Designing a minibinder against POP5

The starting design is a 73-residue minibinder that lays its first and third helices against POP5 from Schizosaccharomyces, a protein subunit of ribonucleases P and MRP. Computation, not experiment, supplies every structure and every verdict on binding here.

Target sequence: MVRFKSRYLLFEVLYPEAKEFFDYPTIPSDSSITTSSLSKIIRTMVAENFGDVGIGKVASSLTVKYFSPNTSTGILRVSRQHFRLAWAALVLIRELYGKPVIIRVVRVSGTIKKAELAAIERNKSEIHNISLMDEPIEV

Starting design: DRRERIRRMMRELLALFRSLPGDPSDPDYRRFRILMRRVKRIMREGGNYPEAFELLREAAAVLKRMLLEELEQ

The two are predicted to dock like this:
Amino acid sequence: MVRFKSRYLLFEVLYPEAKEFFDYPTIPSDSSITTSSLSKIIRTMVAENFGDVGIGKVASSLTVKYFSPNTSTGILRVSRQHFRLAWAALVLIRELYGKPVIIRVVRVSGTIKKAELAAIERNKSEIHNISLMDEPIEV
Amino acid sequence: DRRERIRRMMRELLALFRSLPGDPSDPDYRRFRILMRRVKRIMREGGNYPEAFELLREAAAVLKRMLLEELEQ
């Protein structure tokens, strides 16, 4: 029985300067972008826009669980109670590593498994590994 | 293309807005809807894309204010 409730935000990074902007959000990101660097950027955006109170509500729970630079797709875990702060932080990010971006929240789900399935549905050219037995419920 | 950038930003702001409790008596709720209607009108008629970006910036500020107000409760 799960006592802690999380939300998983499936997000895509769009690059509006790219020629394929209209077709697909599959334009690769810089390979140096990591789950750790994204988590830090998102926390900074929360602090800048919502102050100490806002970051205090999410800091312990907010973690990028997954990011693929090749597909510019990631999964952000955050508390159920305050996930909209993290959502707003994603929408408010204007650039990553010097490139203009638009970050799209594709799906909000209660489990990482549902977020992973949504990512597969969005990936029109490749199948990502889905672990049907891998259902990380963290407390 | 500035038109597609506007469309994408509208979509993201609307998605976030729809996730909030919809209280029609809230002035910020009404203001956001007015701003988005004006952006939609510009997109339908074409032309004044700098105004559309400015309206989107204002709409984002309204959403931020609504979320800050939730934190104070």
């Amino acid at each position: 029985m799960v006592r802690f409730k999380s939300r998983y935000l499936l997000f895509e990074v769009l690059y509006p300067e790219a020629k394929e902007f209209f077709d697909y959000p599959t334009i690769p990101s810089d390979s140096s972008i990591t789950t750790s660097s994204l988590s830090k950027i998102i926390r900074t955006m929360v602090a800048e826009n919502f102050g100490d109170v806002g970051i205090g509500k999410v800091a312990s729970s907010l973690t990028v669980k997954y990011f693929s630079p090749n597909t510019s797709t990631g999964i952000l875990r955050v508390s159920r109670q305050h996930f909209r702060l993290a959502w707003a932080a994603l929408v408010l990010i204007r650039e990553l590593y010097g490139k203009p971006v638009i970050i799209r929240v594709v799906r909000v789900s209660g489990t990482i498994k549902k977020a992973e399935l949504a990512a597969i549905e969005r990936n029109k050219s490749e199948i990502h590994n889905i672990s049907l037995m891998d259902e990380p419920i963290e407390v | 293309d500035r038109r597609e950038r506007i469309r994408r930003m509208m979509r993201e702001l609307l998605a976030l807005f729809r996730s909030l409790p919809g209280d029609p008596s809230d002035p910020d709720y009404r203001r956001f809807r007015i701003l988005m209607r004006r952006v939609k009108r510009i997109m339908r008629e074409g032309g004044n894309y700098p105004e559309a970006f400015e309206l989107l910036r204002e709409a984002a500020a309204v959403l931020k204010r609504m979320l800050l107000e939730e934190l104070e409760q």

On binder helix 1, Glu12 rests against target Val91 and Arg104 and hydrogen bonds to the backbone of Val105. Binder Leu16 lies on target Trp87 and Ala88, and binder Ser19 hydrogen bonds to target Arg84. On helix 3, binder Lys64, Leu67, Leu68 and Leu71 surround target Phe50. Each new design is built from and compared with the best so far, called the working design.

The first design combines E4L and L71Y and is predicted to be deleterious. Binder position 4, in helix 1, moves from target Phe22 to Tyr24. At position 71, tyrosine keeps target Leu85 but trades Phe50 for Lys57 and His82. Binder Glu12 also loses its backbone hydrogen bond. Either mutation could be responsible.

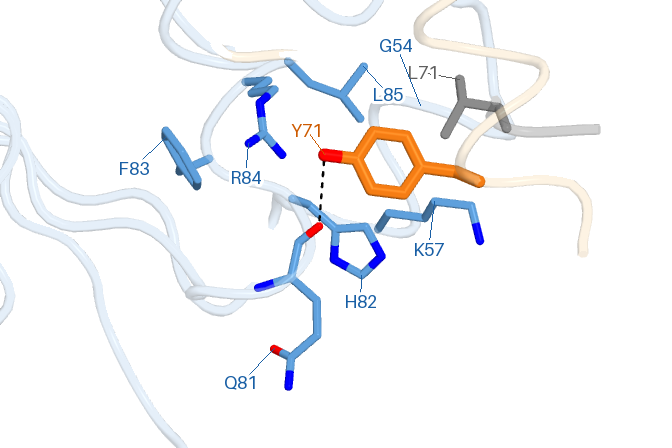
L71Y near target Lys57, His82 and Leu85, with the old side chain gray, the new one orange and target residues blue. These views use one predicted model apiece and draw its polar contacts as dashes; the discussion ignores those that don't recur across predictions.

L67F, in helix 3, is predicted to be strongly deleterious. The ring keeps leucine's contacts with target Phe50 and Arg84 and adds Leu85 and Ala88, but binder Glu12 and Ser19 each lose a hydrogen bond. Extra bulk here may unsettle helix 1.

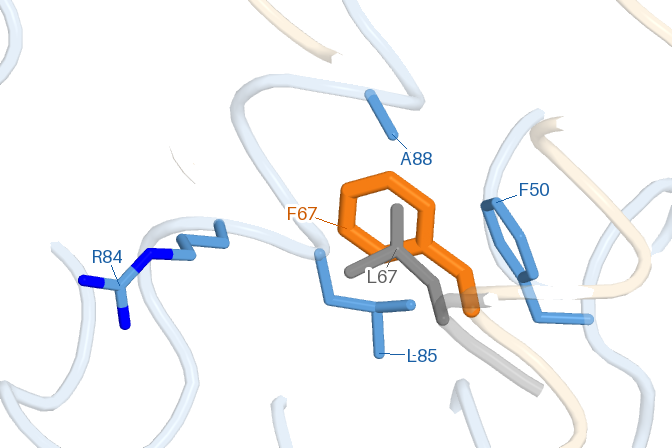
L67F with target Phe50, Arg84, Leu85 and Ala88.

For L71F alone, the prediction is strongly deleterious. Like tyrosine, phenylalanine leaves target Phe50 for Lys57 and His82 while keeping Leu85, and the Glu12 hydrogen bond on the binder again disappears. Leucine appears to fit beside Phe50 better than a ring does.

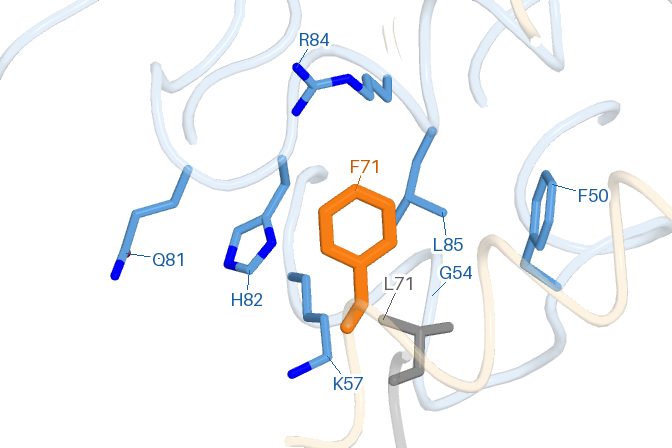
L71F among target Phe50, Lys57, His82 and Leu85.

Pairing E12D with S19A is predicted to be strongly deleterious. No reliable binding arrangement emerges, so the new contacts are unknown. Aspartate shortens the side chain that reached the target's Val105 backbone, and alanine removes a hydroxyl beside target Arg84, but their effects cannot be separated.

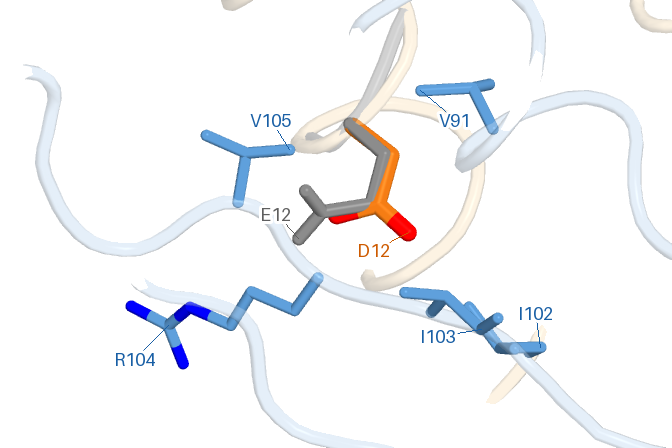
E12D laid onto the earlier pose, near target Val91, Arg104 and Val105.

E12W is predicted to be strongly deleterious. Again the binder cannot be placed with confidence. A large indole is probably hard to accommodate where glutamate lay between target Val91 and Arg104 and bonded to the backbone.

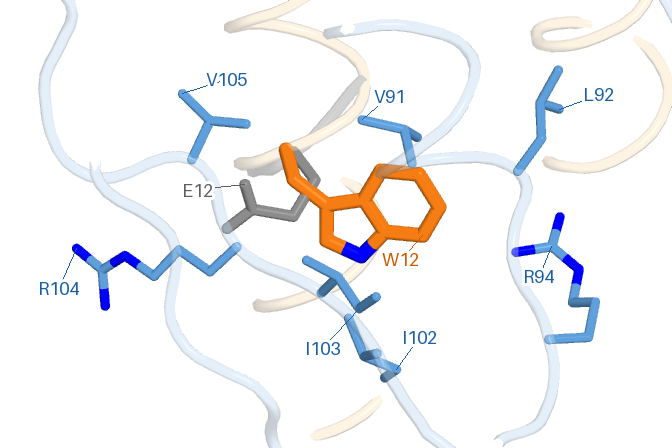
E12W laid onto the earlier pose, near target Val91, Ile102, Arg104 and Val105.

Together, D1H and A15G are predicted to be beneficial, and this becomes the working design. Binder position 1, at the N-terminus, has no lasting target contact before or after, and position 15 only grazes target Trp87 either way. Elsewhere, binder Arg8 and Met9 now meet target Ile102, and binder Leu13 meets target Val91. Helix 1 may sit more snugly, but the mutated residues' own contacts do not explain the gain.

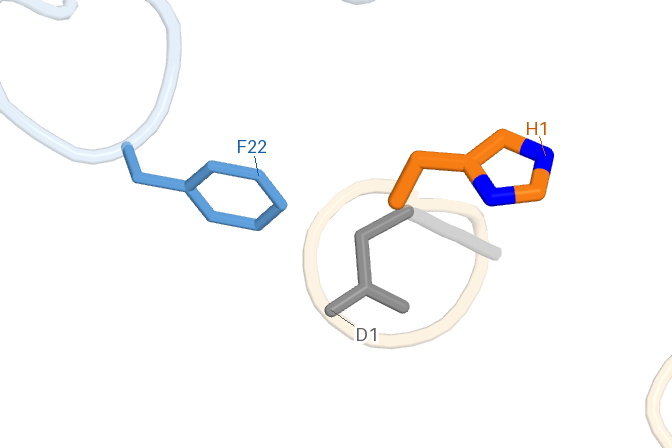
D1H with target Phe22.

The next mutation, E12N, is predicted to be beneficial and is carried forward. Asparagine stays against target Arg104, gives up Val91, and hydrogen bonds to the backbone of Ile103 instead of Val105. An amide can both donate and accept hydrogen bonds, which plausibly suits the exposed backbone of a strand. Binder His1 now touches target Lys19 and bonds to the Pro16 backbone, although binder Leu13 loses its contact with target Val91.

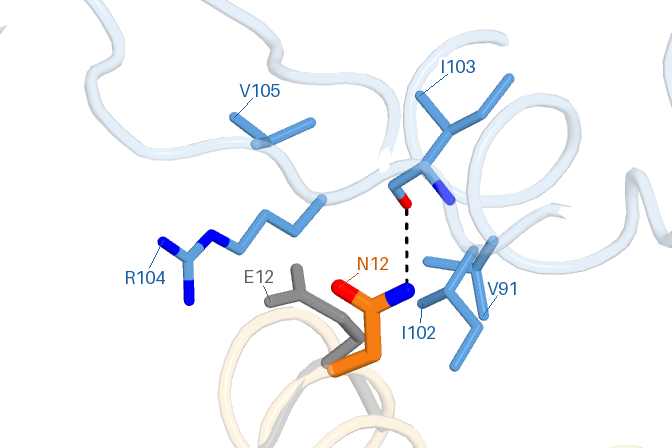
E12N beside target Val91, Ile103, Arg104 and Val105.

A design with L68I and L71T is predicted to be deleterious. Binder Ile68 still touches target Phe50. Leu71 in the working design spans target Phe50, Lys57 and Leu85, whereas the smaller, more polar threonine lets go of Phe50. A new salt bridge from binder Glu70 to target Arg84 does not compensate. Every replacement at 71 so far has lost Phe50, which suggests a cause, though L68I may contribute.

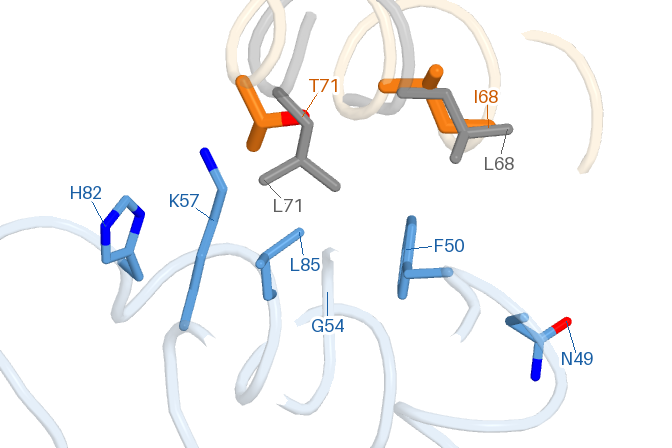
L71T and L68I with target Phe50, Lys57 and Leu85.

With L16G and L67V, the predicted effect is strongly deleterious. There is no dependable model of the complex. Glycine removes the side chain that covered target Trp87 and Ala88, and valine shortens the one against Phe50 and Arg84. Both helices probably lose hydrophobic support, and both new residues are poorer helix formers than leucine.

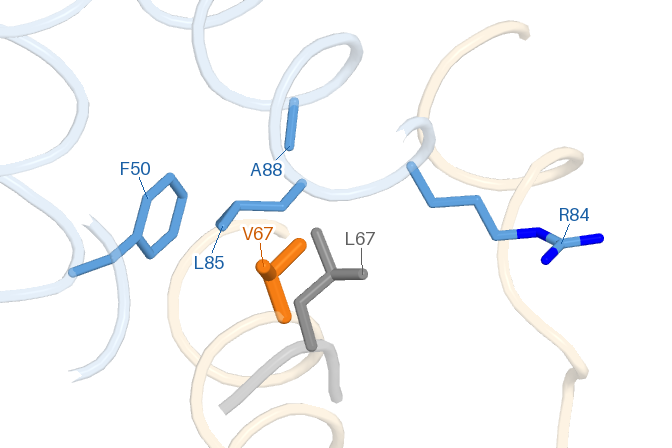
L67V with target Phe50, Arg84, Leu85 and Ala88.

M9F, in helix 1, is predicted to be deleterious. Methionine lies against target Ile102, whereas phenylalanine only brushes Val91. Binder His1 also loses target Pro16 and Lys19, while binder Glu4 gains target Phe21. A flexible chain seems to reach Ile102 more easily than a rigid ring.

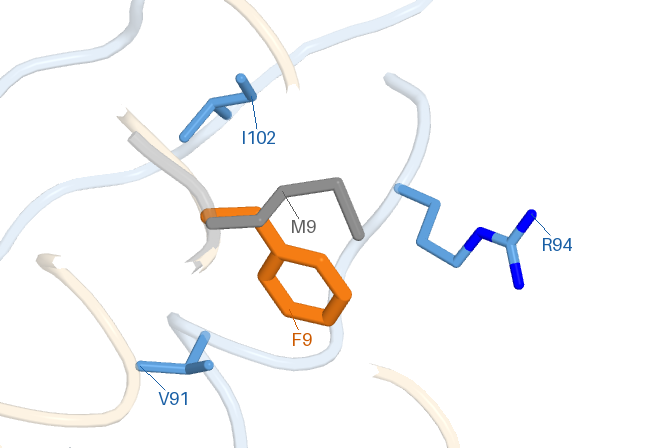
M9F near target Val91, Arg94 and Ile102.

The loop mutation D23P is predicted to be neutral, so the working design stays as it is. Neither residue holds a contact with the target, and the loss of the contact between binder His1 and target Lys19 has little apparent cost.

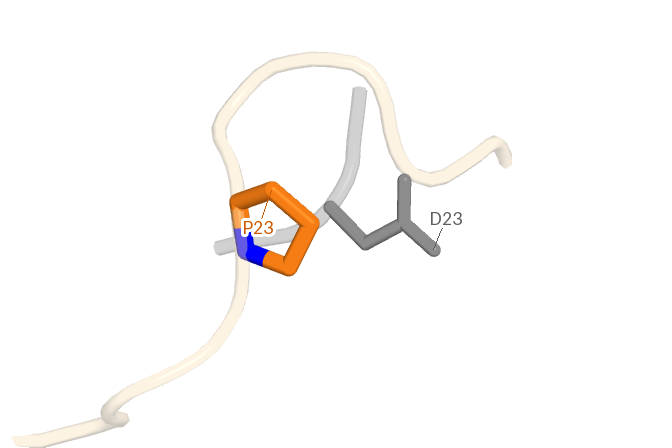
D23P, with no target residue close enough to be drawn.

Combining L16M with K64A is predicted to be strongly deleterious. The binder's position becomes uncertain. Methionine replaces the branched side chain on target Trp87 and Ala88, while alanine removes a lysine that hydrogen bonded to target Asn49 and lay along Phe50. Either change might account for the result.

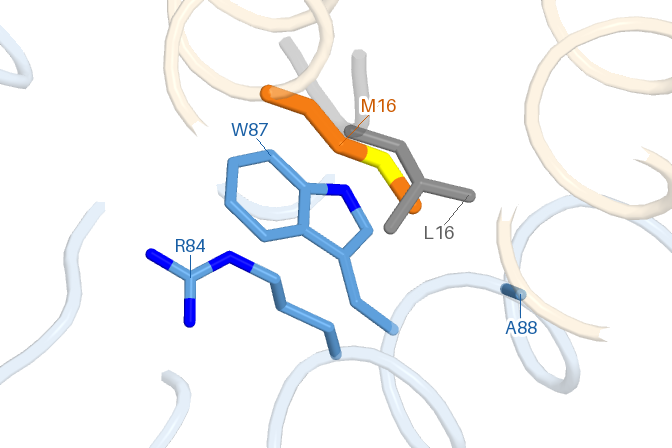
L16M with target Arg84, Trp87 and Ala88.

N12P with L67E gives a strongly deleterious prediction. Binder Pro12 touches target Val91, Ile102 and Arg104 but loses the hydrogen bond to the Ile103 backbone, and proline tends to disrupt helices. Binder Glu67 keeps leucine's neighbors, placing a charge against target Phe50 without forming a salt bridge to Arg84. Binder His1 and Ser19 each lose a hydrogen bond too. Both mutations are plausible causes.

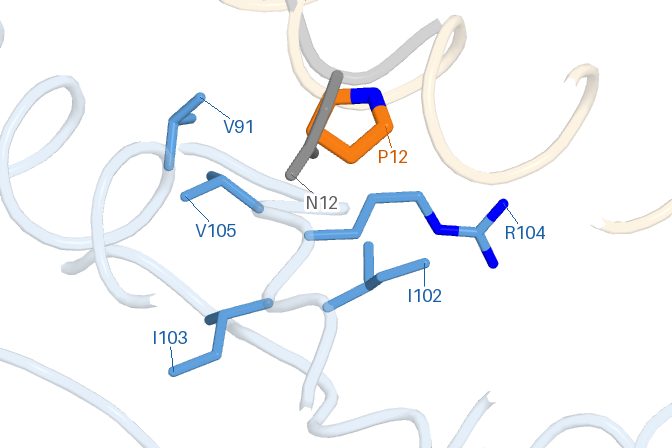
N12P beside target Val91, Ile102, Ile103 and Arg104.

R5M and R8A, both in helix 1, are together predicted to be beneficial and enter the working design. Binder Arg5 touched target Pro16, and methionine extends this to Leu14 and Ile102. Binder Arg8 touched target Leu14, Tyr24 and Ile102 but held its positive charge near Arg104; alanine simply rests against that arginine. The binder shifts, its Asn12 adds hydrogen bonds to target Trp87 and the Val105 backbone, and its Leu13 regains target Val91. Reduced repulsion and better hydrophobic contact may both help.

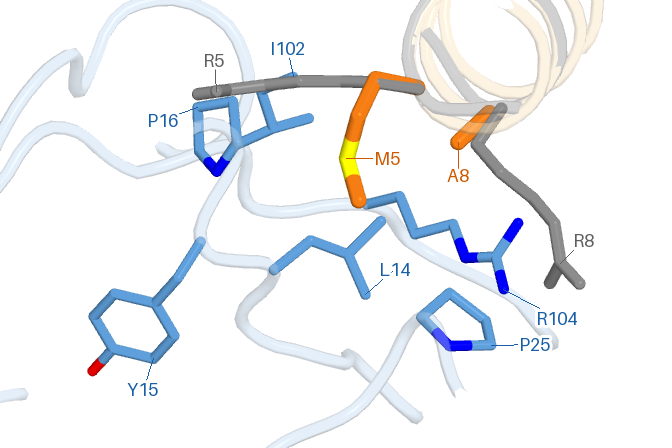
R5M and R8A near target Leu14, Pro16, Ile102 and Arg104, with the old binder laid onto the new pose.

The pair M5D and S19A is predicted to be neutral and is not kept. As the binder shifts, its Asp5 retains target Pro16 and Ile102, loses Leu14 and forms a salt bridge with Lys19. Binder Ala19 loses serine's side-chain hydrogen bond to target Arg84, but keeps the backbone one and adds contact with Phe83. Gains and losses may cancel. The hydroxyl looks dispensable in this setting, which casts suspicion on E12D in the earlier pairing with S19A.

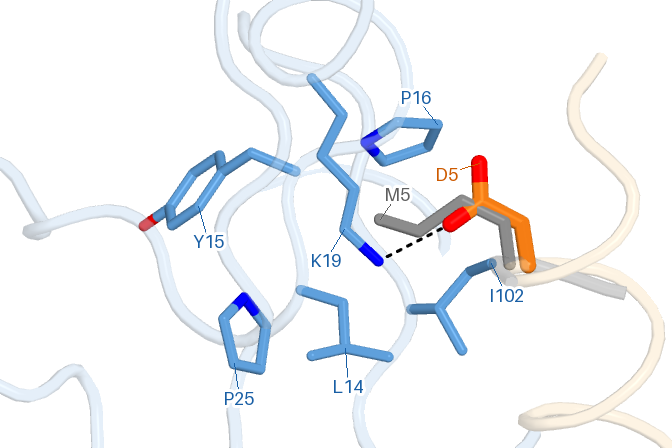
M5D with target Leu14, Pro16, Lys19 and Ile102.

R57K, in helix 3, is predicted to be deleterious. Binder Arg57 lies against target Arg94 despite their like charges, whereas lysine makes no stable contact. Binder His1 also loses its bond to the target's Pro16 backbone. Flat guanidinium groups can stack, so this contact may be worth more than the repulsion costs.

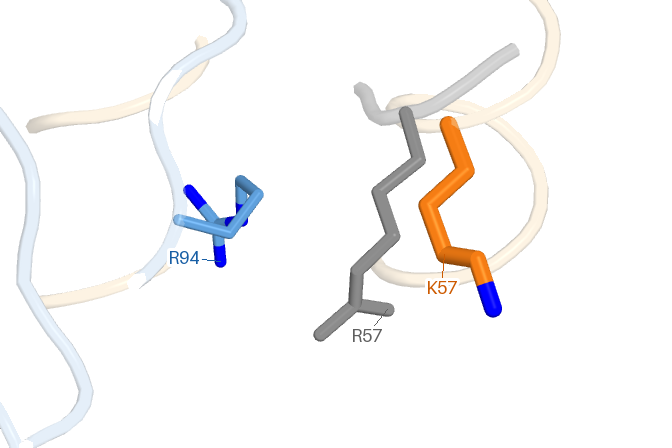
R57K with target Arg94.

The best design overall carries D1H, R5M, R8A, E12N and A15G, and is predicted to bind far better than the starting design, with a confidently modelled interface.

Final design: HRREMIRAMMRNLLGLFRSLPGDPSDPDYRRFRILMRRVKRIMREGGNYPEAFELLREAAAVLKRMLLEELEQ

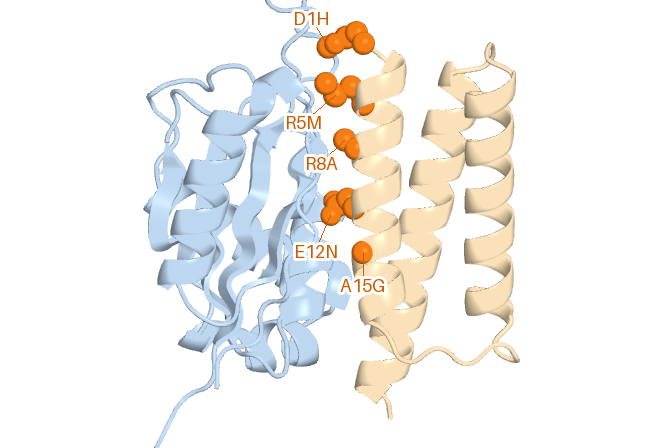
The final complex, with the target pale blue, the binder pale orange and side chains that differ from the start as orange spheres.

On helix 1, the predictions favor asparagine at binder position 12, hydrogen bonding to target Trp87 and the backbone of Ile103 and Val105. They favor methionine at 9 against target Ile102, and methionine at 5 paired with alanine at 8, covering the target's Leu14 patch and removing a positive charge near Arg104. Leucine at 16 covers target Trp87 and Ala88, though it was never changed alone. Position 19 appears to accept serine or alanine, and the benefit of His1 and Gly15 is known only as a pair.

On helix 3, the predictions favor keeping binder Leu67, Leu68 and Leu71 around target Phe50, Lys64 beside target Asn49, and Arg57 against target Arg94. They argue against the aromatic replacements tried at 9, 12, 67 and 71 and, less certainly because those mutations came in pairs, against aspartate or proline at 12 and against trimming the side chains at 16, 64, 67 or 71.